The target was a lysozyme inhibitor LprI family protein from Pleomorphomonadaceae, possibly a single domain of it.

Target sequence (residues unprefixed): MTVCRRVVFSVLALTMATLSPAAGRAADPSFDCDRPKGEIETLICGDDELAALDVELAKAFAGALARSAANNVQDLRSSQDDWVKARNACRQADDKRGCAIDAYRKRLGEI

Starting antibody Fv (heavy chain H: and light chain L:, each numbered sequentially): VH: DVQLQESGPGLVKPSQSLSLTCSVTGYSKPRRPSWSWIRQFPGNKLEWMGYISHSGSTYFNPSLKSRFSITRDTSKNQFFLKLNSVTTEDTATYYCTRNFGGINLFLFWGQGTSVTVSS VL: DIQLTQTTSSLSASLGDRVTISCRASQDVGVDLNWYQQKPDGTVKLLIYYAYLLKSGVPSRFTASGSGRDYSLAISNLEQEDIATYFCQQSDDYLTTFGGGTKLEIK

Structure prediction before any mutation:
């Protein structure tokens, strides 16, 4: 069932009622939630939308690595590290959740 | 880190049920944990058996049909497999895993427990 | 079902070598290809996820690549602790599958 990972259930997949996009959002983000590193990772670990965005971004970043020339890979990894720091600075925002969502969506548009 | 330990009988007779426990330690915060059972046959072949989410939803390998179930006891940090009507083809090492990044990424594995199905 | 083939079942190398372990998928699985290490005592660890991402705590001498349906795990500066069996696994389909494994031995 290769259709299941991103458009998995075409919103109308009634024959696949046991597998839906909403049910798949119960999964963890792409980092270890048993030892979250700071307030924003803790927030992501408890939030279905943020966790799904984190998985989407991790896969998008992996795709960017696949497309990069060998001499650009280090720069791409460094920019991702910088982005993680910027995301974590959302701990200083009044709306931390909204800040984190915006950070993920902006980064997805850039990579 | 989370540590997982499988336990249960090492020998089961054909047609009986196999029951295994996965005990989890190092899990110190309420989170959205999810778990799998994976088995390794003689000859090294690995097979994913099934998944249980933090909410209790389950997803199973179709090859196990209705023989397989996963349950949990969140108060004891344990989850369980039950495999009915075993045959010698169910002889394997059984692993439990802590998943992340979707249903089928296996972050931490238990030590594995060997189960032989034999008369 | 998506089949993963590791054509080399056993590989011998010397300390300090660079080795490459191959995995071929029956269809393009994108970045949904992962690598695991199983030590001789049976303990299993995740090394690489989403084809390219190194799990935290895994030495940087482990690298991975892919082209088309061909995926590779490379180990540089081979050490004694790298004696293990290495499995690829696809997570593109809910019915995840594993390769047959490649056993690495040190001469």
């Amino acid at each position: 069932m290769t259709v299941c990972r991103r458009v998995v259930f075409s919103v109308l997949a009634l024959t696949m009622a046991t597998l839906s996009p909403a049910a798949g959002r119960a999964a963890d983000p792409s980092f270890d939630c048993d030892r979250p590193k700071g307030e924003i990772e803790t927030l992501i670990c408890g939030d279905d939308e943020l966790a799904a965005l984190d998985v989407e971004l991790a896969k998008a970043f992996a795709g960017a690595l696949a497309r990069s020339a060998a001499n650009n890979v280090q720069d791409l990894r460094s920019s991702q590290d910088d982005w993680v720091k910027a995301r974590n600075a959302c701990r200083q925002a009044d709306d931390k959740r909204g800040c984190a969502i915006d950070a993920y969506r902006k980064r997805l548009g850039e990579i | 880190d989370v540590q997982l330990q499988e336990s249960g009988p090492g020998l089961v007779k054909p047609s009986q049920s196999l029951s295994l426990t996965c005990s989890v330690t190092g899990y110190s915060k309420p989170r959205r944990p999810s778990w799998s059972w994976i088995r390794q046959f003689p000859g090294n072949k690995l097979e994913w058996m099934g998944y249980i989410s933090h909410s209790g939803s389950t997803y199973f390998n179709p090859s196990l049909k209705s023989r397989f179930s996963i349950t949990r006891d969140t108060s004891k940090n344990q989850f369980f497999l039950k495999l009915n009507s075993v045959t010698t083809e169910d002889t394997a090492t059984y692993y439990c895993t802590r998943n992340f990044g979707g249903i089928n990424l296996f972050l931490f594995w238990g030590q594995g427990t060997s189960v032989t199905v034999s008369s | 079902d998506i089949q993963l083939t590791q054509t080399t079942s056993s590989l011998s190398a010397s300390l300090g070598d660079r080795v490459t372990i191959s995995c071929r998928a029956s269809q393009d699985v994108g970045v949904d290809l992962n690598w695991y290490q199983q030590k001789p005592d049976g303990t299993v660890k995740l090394l690489i996820y989403y084809a390219y991402l190194l799990k935290s705590g895994v030495p940087s001498r482990f690298t991975a690549s892919g082209s088309g349906r061909d995926y590779s795990l490379a180990i540089s500066n081979l050490e004694q602790e790298d004696i293990a069996t290495y499995f690829c696994q696809q997570s593109d389909d809910y019915l995840t599958t594993f390769g047959g494994g490649t056993k690495l031995e040190i001469k």

All structures and binding effects described here were predicted, and none were measured.

## Step 1

H:R31→G + H:S53→N + H:R98→K + H:N99→D gave far lower predicted affinity than the starting design, with no reliable pose. In CDR-H3, H:R98 had formed salt bridges with target loop residues D28 and D34. Lysine may not span both, and a neighboring aspartate could repel them. The CDR-H1 glycine also removed the side chain lying against C45.

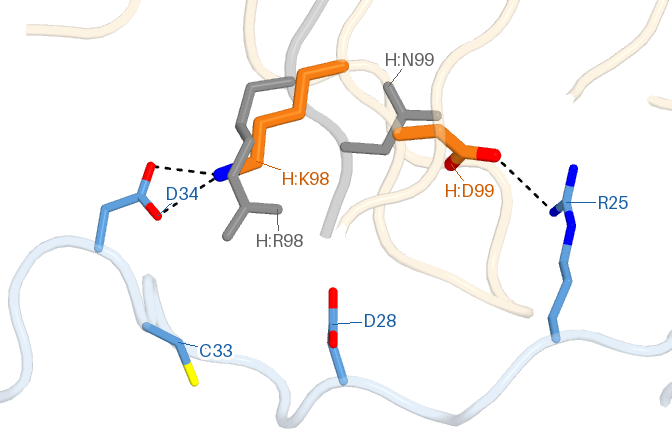
H:R98→K and H:N99→D near D28 and D34, with old side chains gray, new ones orange and target residues blue. Here and below, any dashes link polar atoms that lie close in one sampled model; the text counts only contacts that most of the models share.

## Step 2

With H:Y59→H + H:L107→Q + L:Y50→S + L:D92→E, computed binding fell sharply and the complex could not be placed confidently. L:Y50 in CDR-L2 had rested on helix residues A58 and K59, and H:L107 on D32. Serine probably covered too little of the helix.

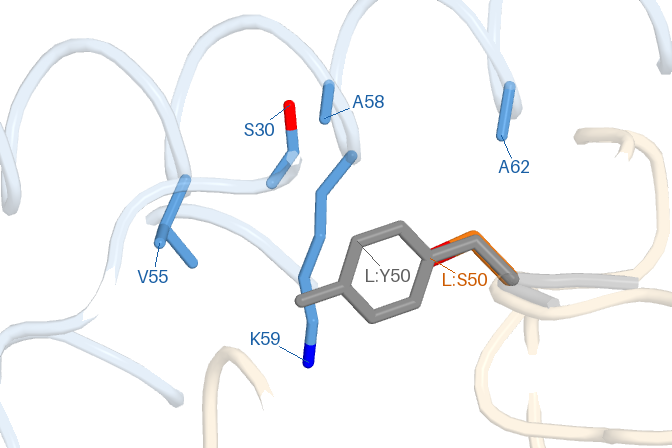
L:Y50→S beside A58, K59 and A62.

## Step 3

H:G101→N + L:D32→K + L:Y94→F was expected to be a much weaker binder, and its pose was uncertain. L:D32 in CDR-L1 had paired with K59, so lysine plausibly turned attraction into repulsion. Asparagine may also have disturbed the backbone hydrogen bonds from H:G101 to D28 and P29.

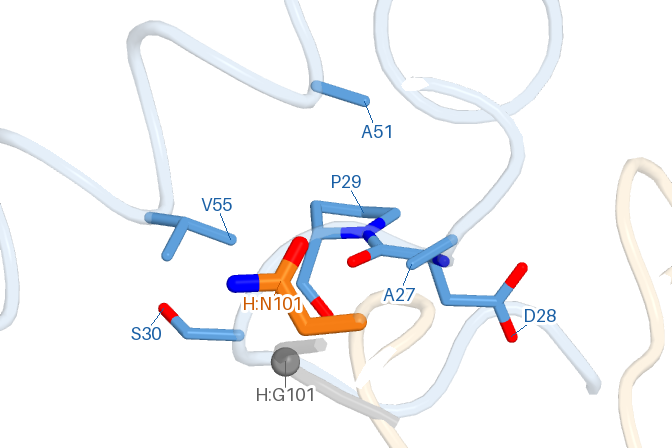
H:G101→N near D28 and P29, overlaid on the baseline pose.

## Step 4

H:G101→Y + H:L107→H + L:Y50→N + L:Y52→E scored far below the baseline, without a dependable pose. All four original residues had touched the target. L:Y52 had covered A62, L65 and A66, a nonpolar helix patch likely to suit glutamate poorly.

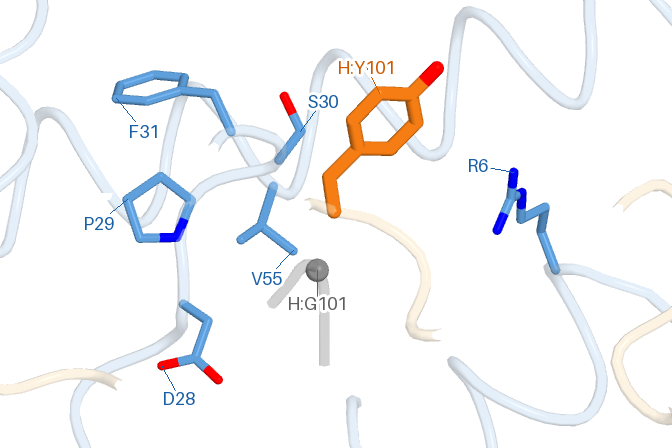
H:G101→Y beside D28, P29, S30 and F31.

## Step 5

H:P30→S + H:Y59→A + L:K55→W left predicted affinity about level, and the baseline stayed. Two previously unengaged positions made contact: H:S30 hydrogen-bonded to D28, and L:W55 lay against S30, F31 and D32. However, the pose moved and H:R98 lost its salt bridge to D34, so gains and losses may have cancelled.

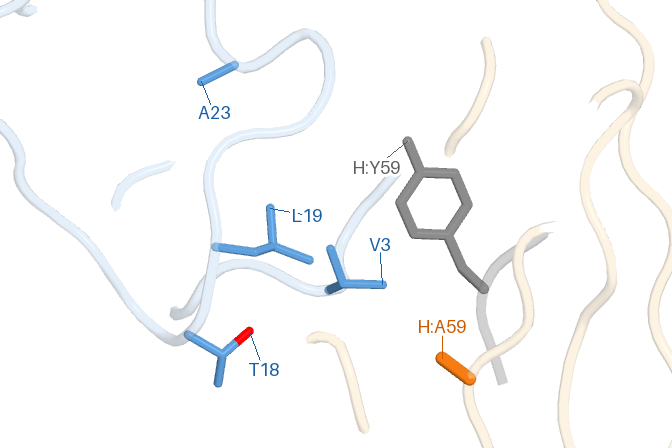
H:Y59→A near T18, L19 and A23.

## Step 6

H:S53→M + H:G101→A + L:Y52→E was predicted to bind far more weakly, with no trustworthy pose. Glutamate again faced the nonpolar patch around L65, where burying a charge would be costly. As in step 4, though, H:G101 changed too, leaving the cause unresolved.

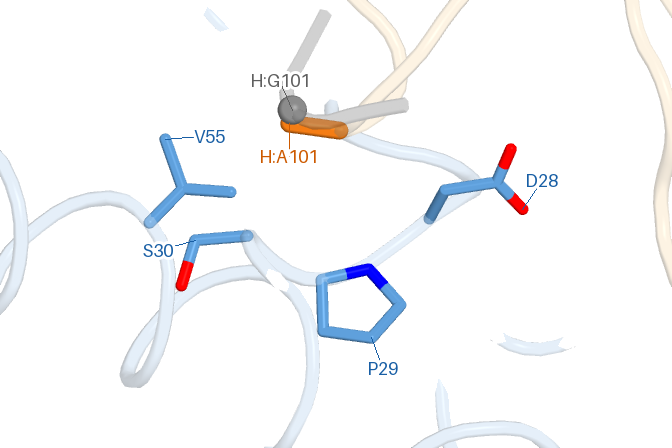
H:G101→A near D28, P29 and S30.

## Step 7

After H:R32→Q + H:R98→L + L:D32→Y, computed binding dropped steeply and no clear pose emerged. Each substitution neutralized a salt-bridge partner: H:R32 in CDR-H1 had paired with D48, H:R98 with D28 and D34, and L:D32 with K59. Charge pairing probably helped position both chains.

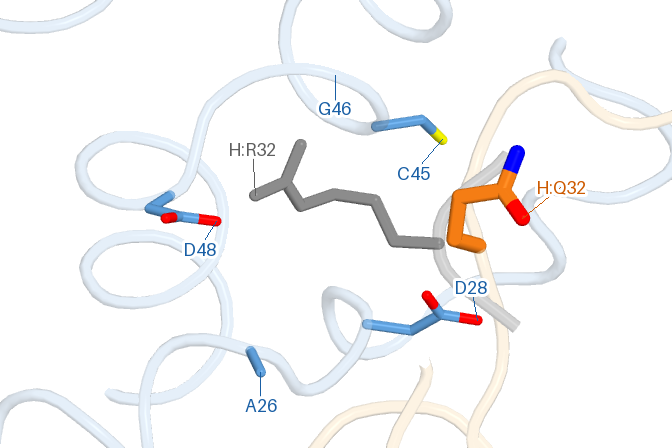
H:R32→Q near C45, G46 and D48, overlaid on the baseline pose.

## Step 8

H:R31→E + H:R32→Y + H:G101→K + H:I103→E had much lower predicted affinity. In a shifted pose, H:E103 paired with K59 and H:K101 contacted A26 and D28. These gains apparently could not offset losing the D48 salt bridge and the packing of H:F100 on F31.

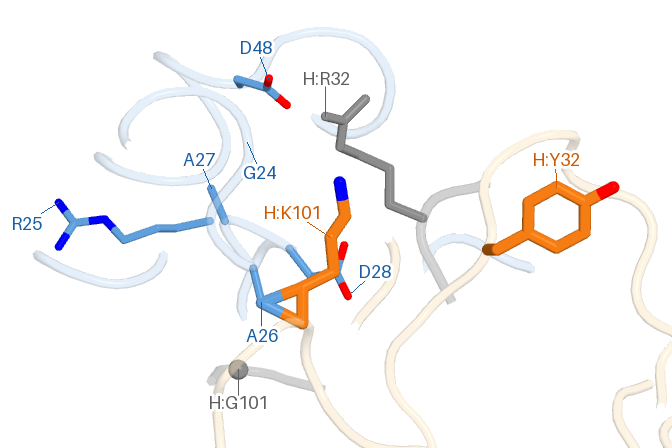
H:G101→K and H:R32→Y near A26, D28 and D48, with the old binder overlaid on the new pose.

## Step 9

H:F100→Y + H:F108→L + L:L53→H + L:D92→E was expected to be a far weaker binder and could not be positioned reliably. L:L53 had nestled against A58, F61 and A62, and H:F100 against S30 and F31. Polar groups may have been unwelcome at either site.

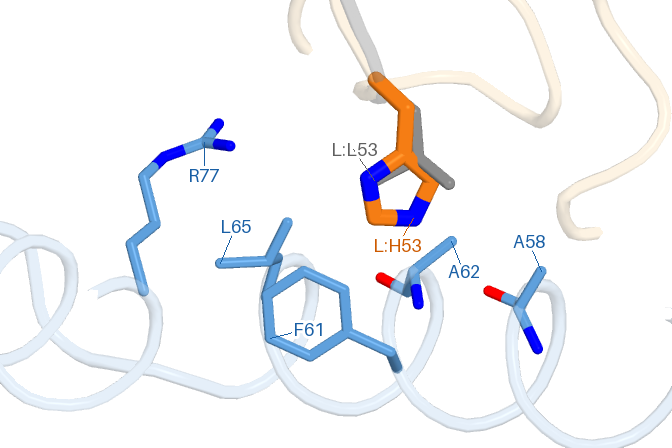
L:L53→H near A58, F61 and A62, overlaid on the baseline pose.

## Step 10

With H:P30→S + H:H54→Y + L:Y52→L, computed binding went up, and this became the baseline. H:S30 made a backbone hydrogen bond with C33, which proline, lacking an amide hydrogen, could not have donated. Nearby H:S28 and H:K29 gained hydrogen bonds to D34. H:Y54 in CDR-H2 kept the A26 contact, while L:L52 gave up A62 but remained a nonpolar partner for L65 and A66. No substitution could be credited alone.

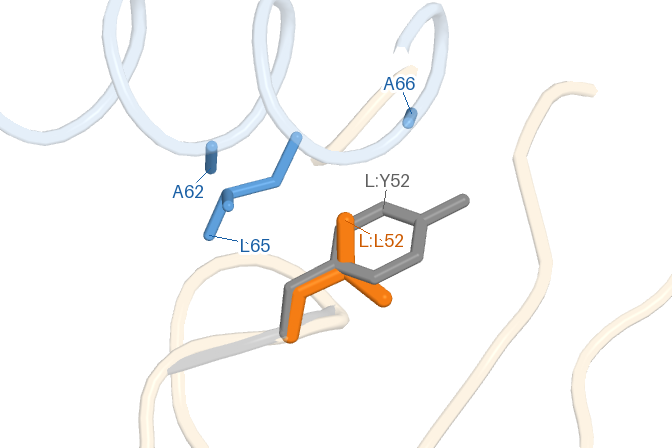
L:Y52→L beside A62, L65 and A66.

## Step 11

H:R32→Q + H:F100→S + L:S56→R was predicted to bind more weakly than the new baseline. Glutamine lost the D48 salt bridge, serine only grazed F31, and CDR-H1 lost hydrogen bonds to D34 as the pose moved. L:R56 paired with E41 but sat near positively charged K37, probably limiting its benefit.

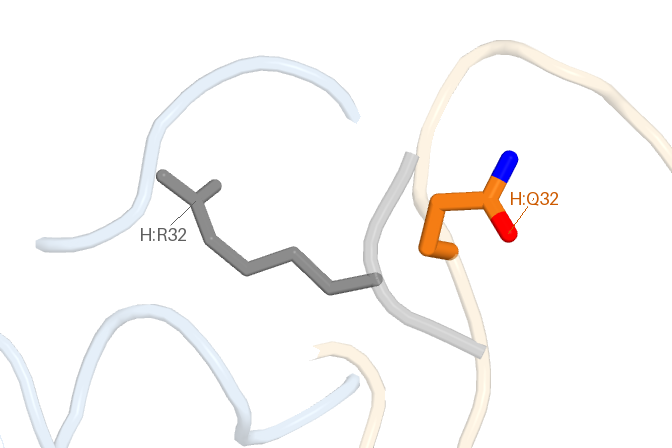
H:R32→Q, with the old binder overlaid on the new pose and no target residue close enough to draw.

## Step 12

H:R32→S + H:G102→N + L:V31→A + L:Y50→R scored far below the baseline, and the pose was unresolved. The partner of D48 was gone again. Alanine offered less surface than L:V31 had presented to K59 and A62, and arginine in place of L:Y50 risked repelling K59.

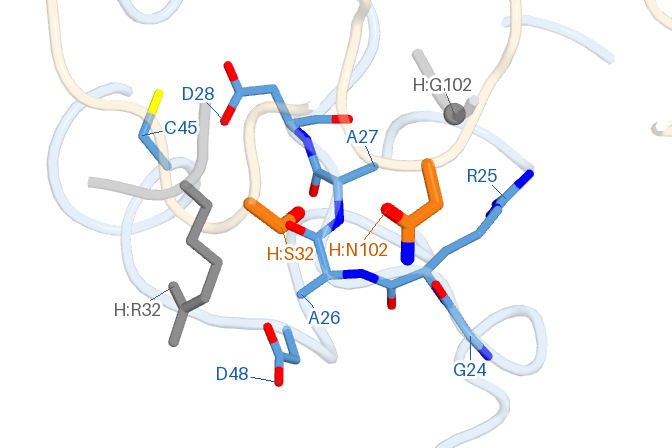
H:R32→S and H:G102→N near R25, D28 and D48, overlaid on the baseline pose.

## Step 13

Predicted affinity was far lower for H:Y27→N + H:I103→T + L:V31→D, with no convincing pose. The two heavy-chain residues had only brushed the target. Aspartate might have complemented K59, but it replaced a valine that also covered A62, suggesting that nonpolar contact mattered more there.

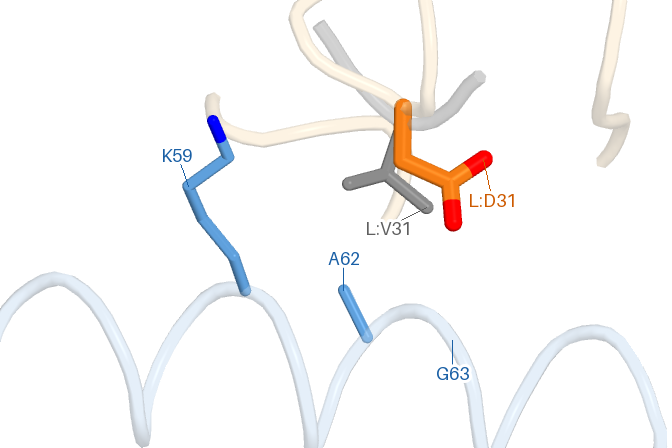
L:V31→D near K59, A62 and G63, overlaid on the baseline pose.

## Step 14

H:S34→V + H:G101→L + H:I103→T + L:K55→W left computed binding essentially unchanged and was not kept. H:L101 traded glycine's backbone hydrogen bonds for packing on S30 and V55, so this position could accept a sizeable side chain. L:W55 reached S30 and F31, but the shifted pose cost H:S28 its hold on D34.

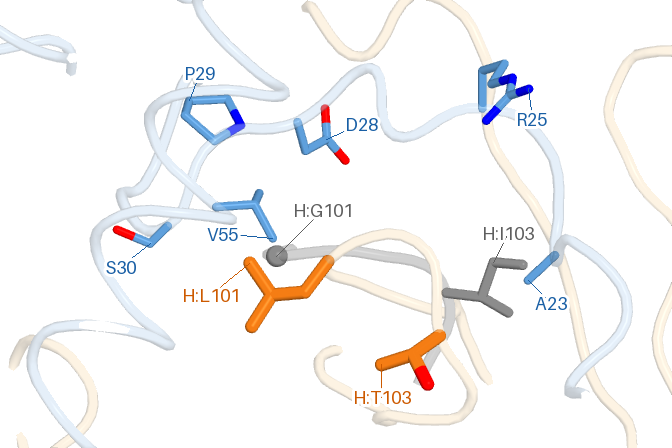
H:G101→L and H:I103→T near R25, S30 and V55.

## Step 15

H:S55→E + H:N99→L + H:G101→L + H:L107→P was expected to be a stronger binder and became the baseline. The previously unengaged CDR-H2 position gained a salt bridge from H:E55 to R25, and H:F100 settled against D28 in an altered pose. Both new leucines made only glancing contact, and proline lost the D32 contact. The three CDR-H3 substitutions may instead have acted through loop shape.

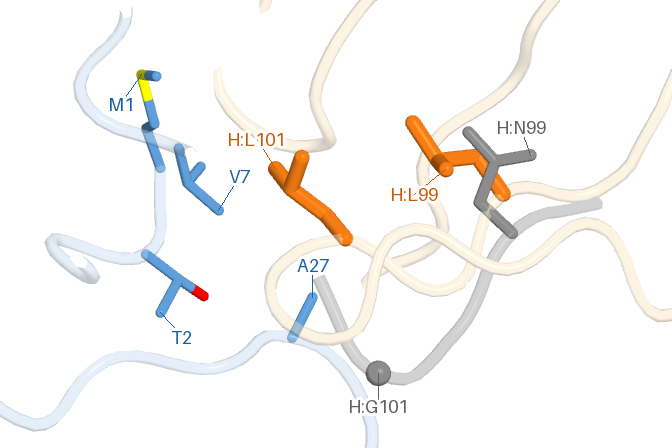
H:G101→L and H:N99→L with M1, T2, V7 and A27, the old binder overlaid on the new pose.

## Step 16

With L:Y50→I + L:Y94→W + L:L95→S, computed binding went down markedly. Isoleucine retained tyrosine's contacts with A58, K59 and A62, and L:W94 in CDR-L3 gained S20 and P21. As the pose shifted, L:L52 lost a backbone hydrogen bond to R77 and L:L53 left A58, while CDR-H3 gained contacts. This mixed picture did not explain the size of the drop.

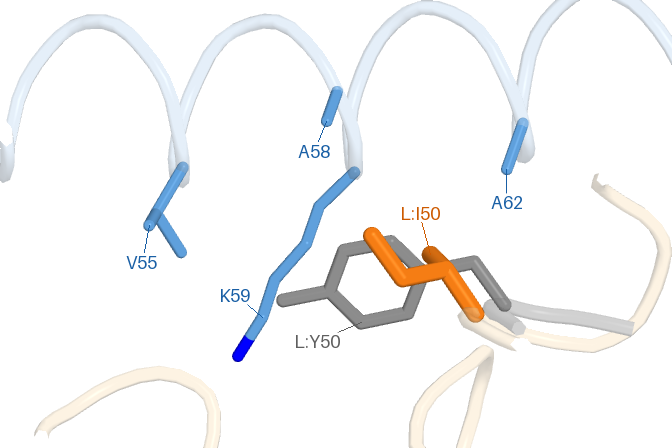
L:Y50→I beside A58, K59 and A62.

## Step 17

H:N104→G + L:K55→W + L:Y94→T was predicted to bind more tightly and was kept. Tryptophan laid its broad ring against F31 and D32, which lysine had merely skimmed. With a shift in pose, H:I103 reached V55 and L:Y50 left A62. The other two positions made no lasting contact before or after. Since L:K55→W had also appeared in two neutral steps, its value may have depended on the surrounding substitutions.

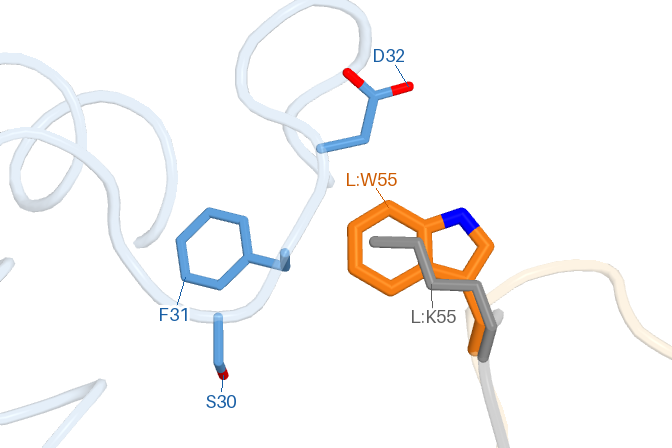
L:K55→W beside S30, F31 and D32.

## The resulting design

The best design combined the substitutions of steps 10, 15 and 17. It had a confidently modelled interface and far higher predicted affinity than the start.

Final sequence: VH: DVQLQESGPGLVKPSQSLSLTCSVTGYSKSRRPSWSWIRQFPGNKLEWMGYISYEGSTYFNPSLKSRFSITRDTSKNQFFLKLNSVTTEDTATYYCTRLFLGIGLFPFWGQGTSVTVSS VL: DIQLTQTTSSLSASLGDRVTISCRASQDVGVDLNWYQQKPDGTVKLLIYYALLLWSGVPSRFTASGSGRDYSLAISNLEQEDIATYFCQQSDDTLTTFGGGTKLEIK

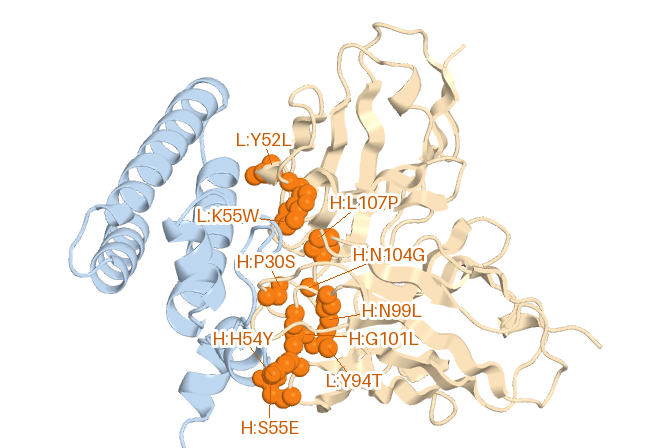
The whole final complex, with the target pale blue, the binder pale orange and side chains that differ from the start as orange spheres.

## What the predictions favored

The predictions favored complementary charges around two packing surfaces, although every step combined substitutions, so single-position preferences remained inferences. The final salt bridges joined H:R32 to D48, H:R98 to D28, L:D32 to K59 and framework H:D1 to R35. Every variant replacing one of the first three was predicted to bind more weakly.

On the helix from V55 to A66, the favored side chains were largely nonpolar: L:V31, L:Y50, L:L52, L:L53 and H:I103. Leucine could replace L:Y52, whereas all four replacements of L:Y50 came in much weaker predicted binders. On the loop around F31 and D32, the favored partners were aromatic: H:F100, H:F108 and L:W55.

The changes to avoid were neutralizing or reversing the paired charges, shrinking H:F100 or L:Y50, and putting charged or polar groups against the helix's nonpolar face.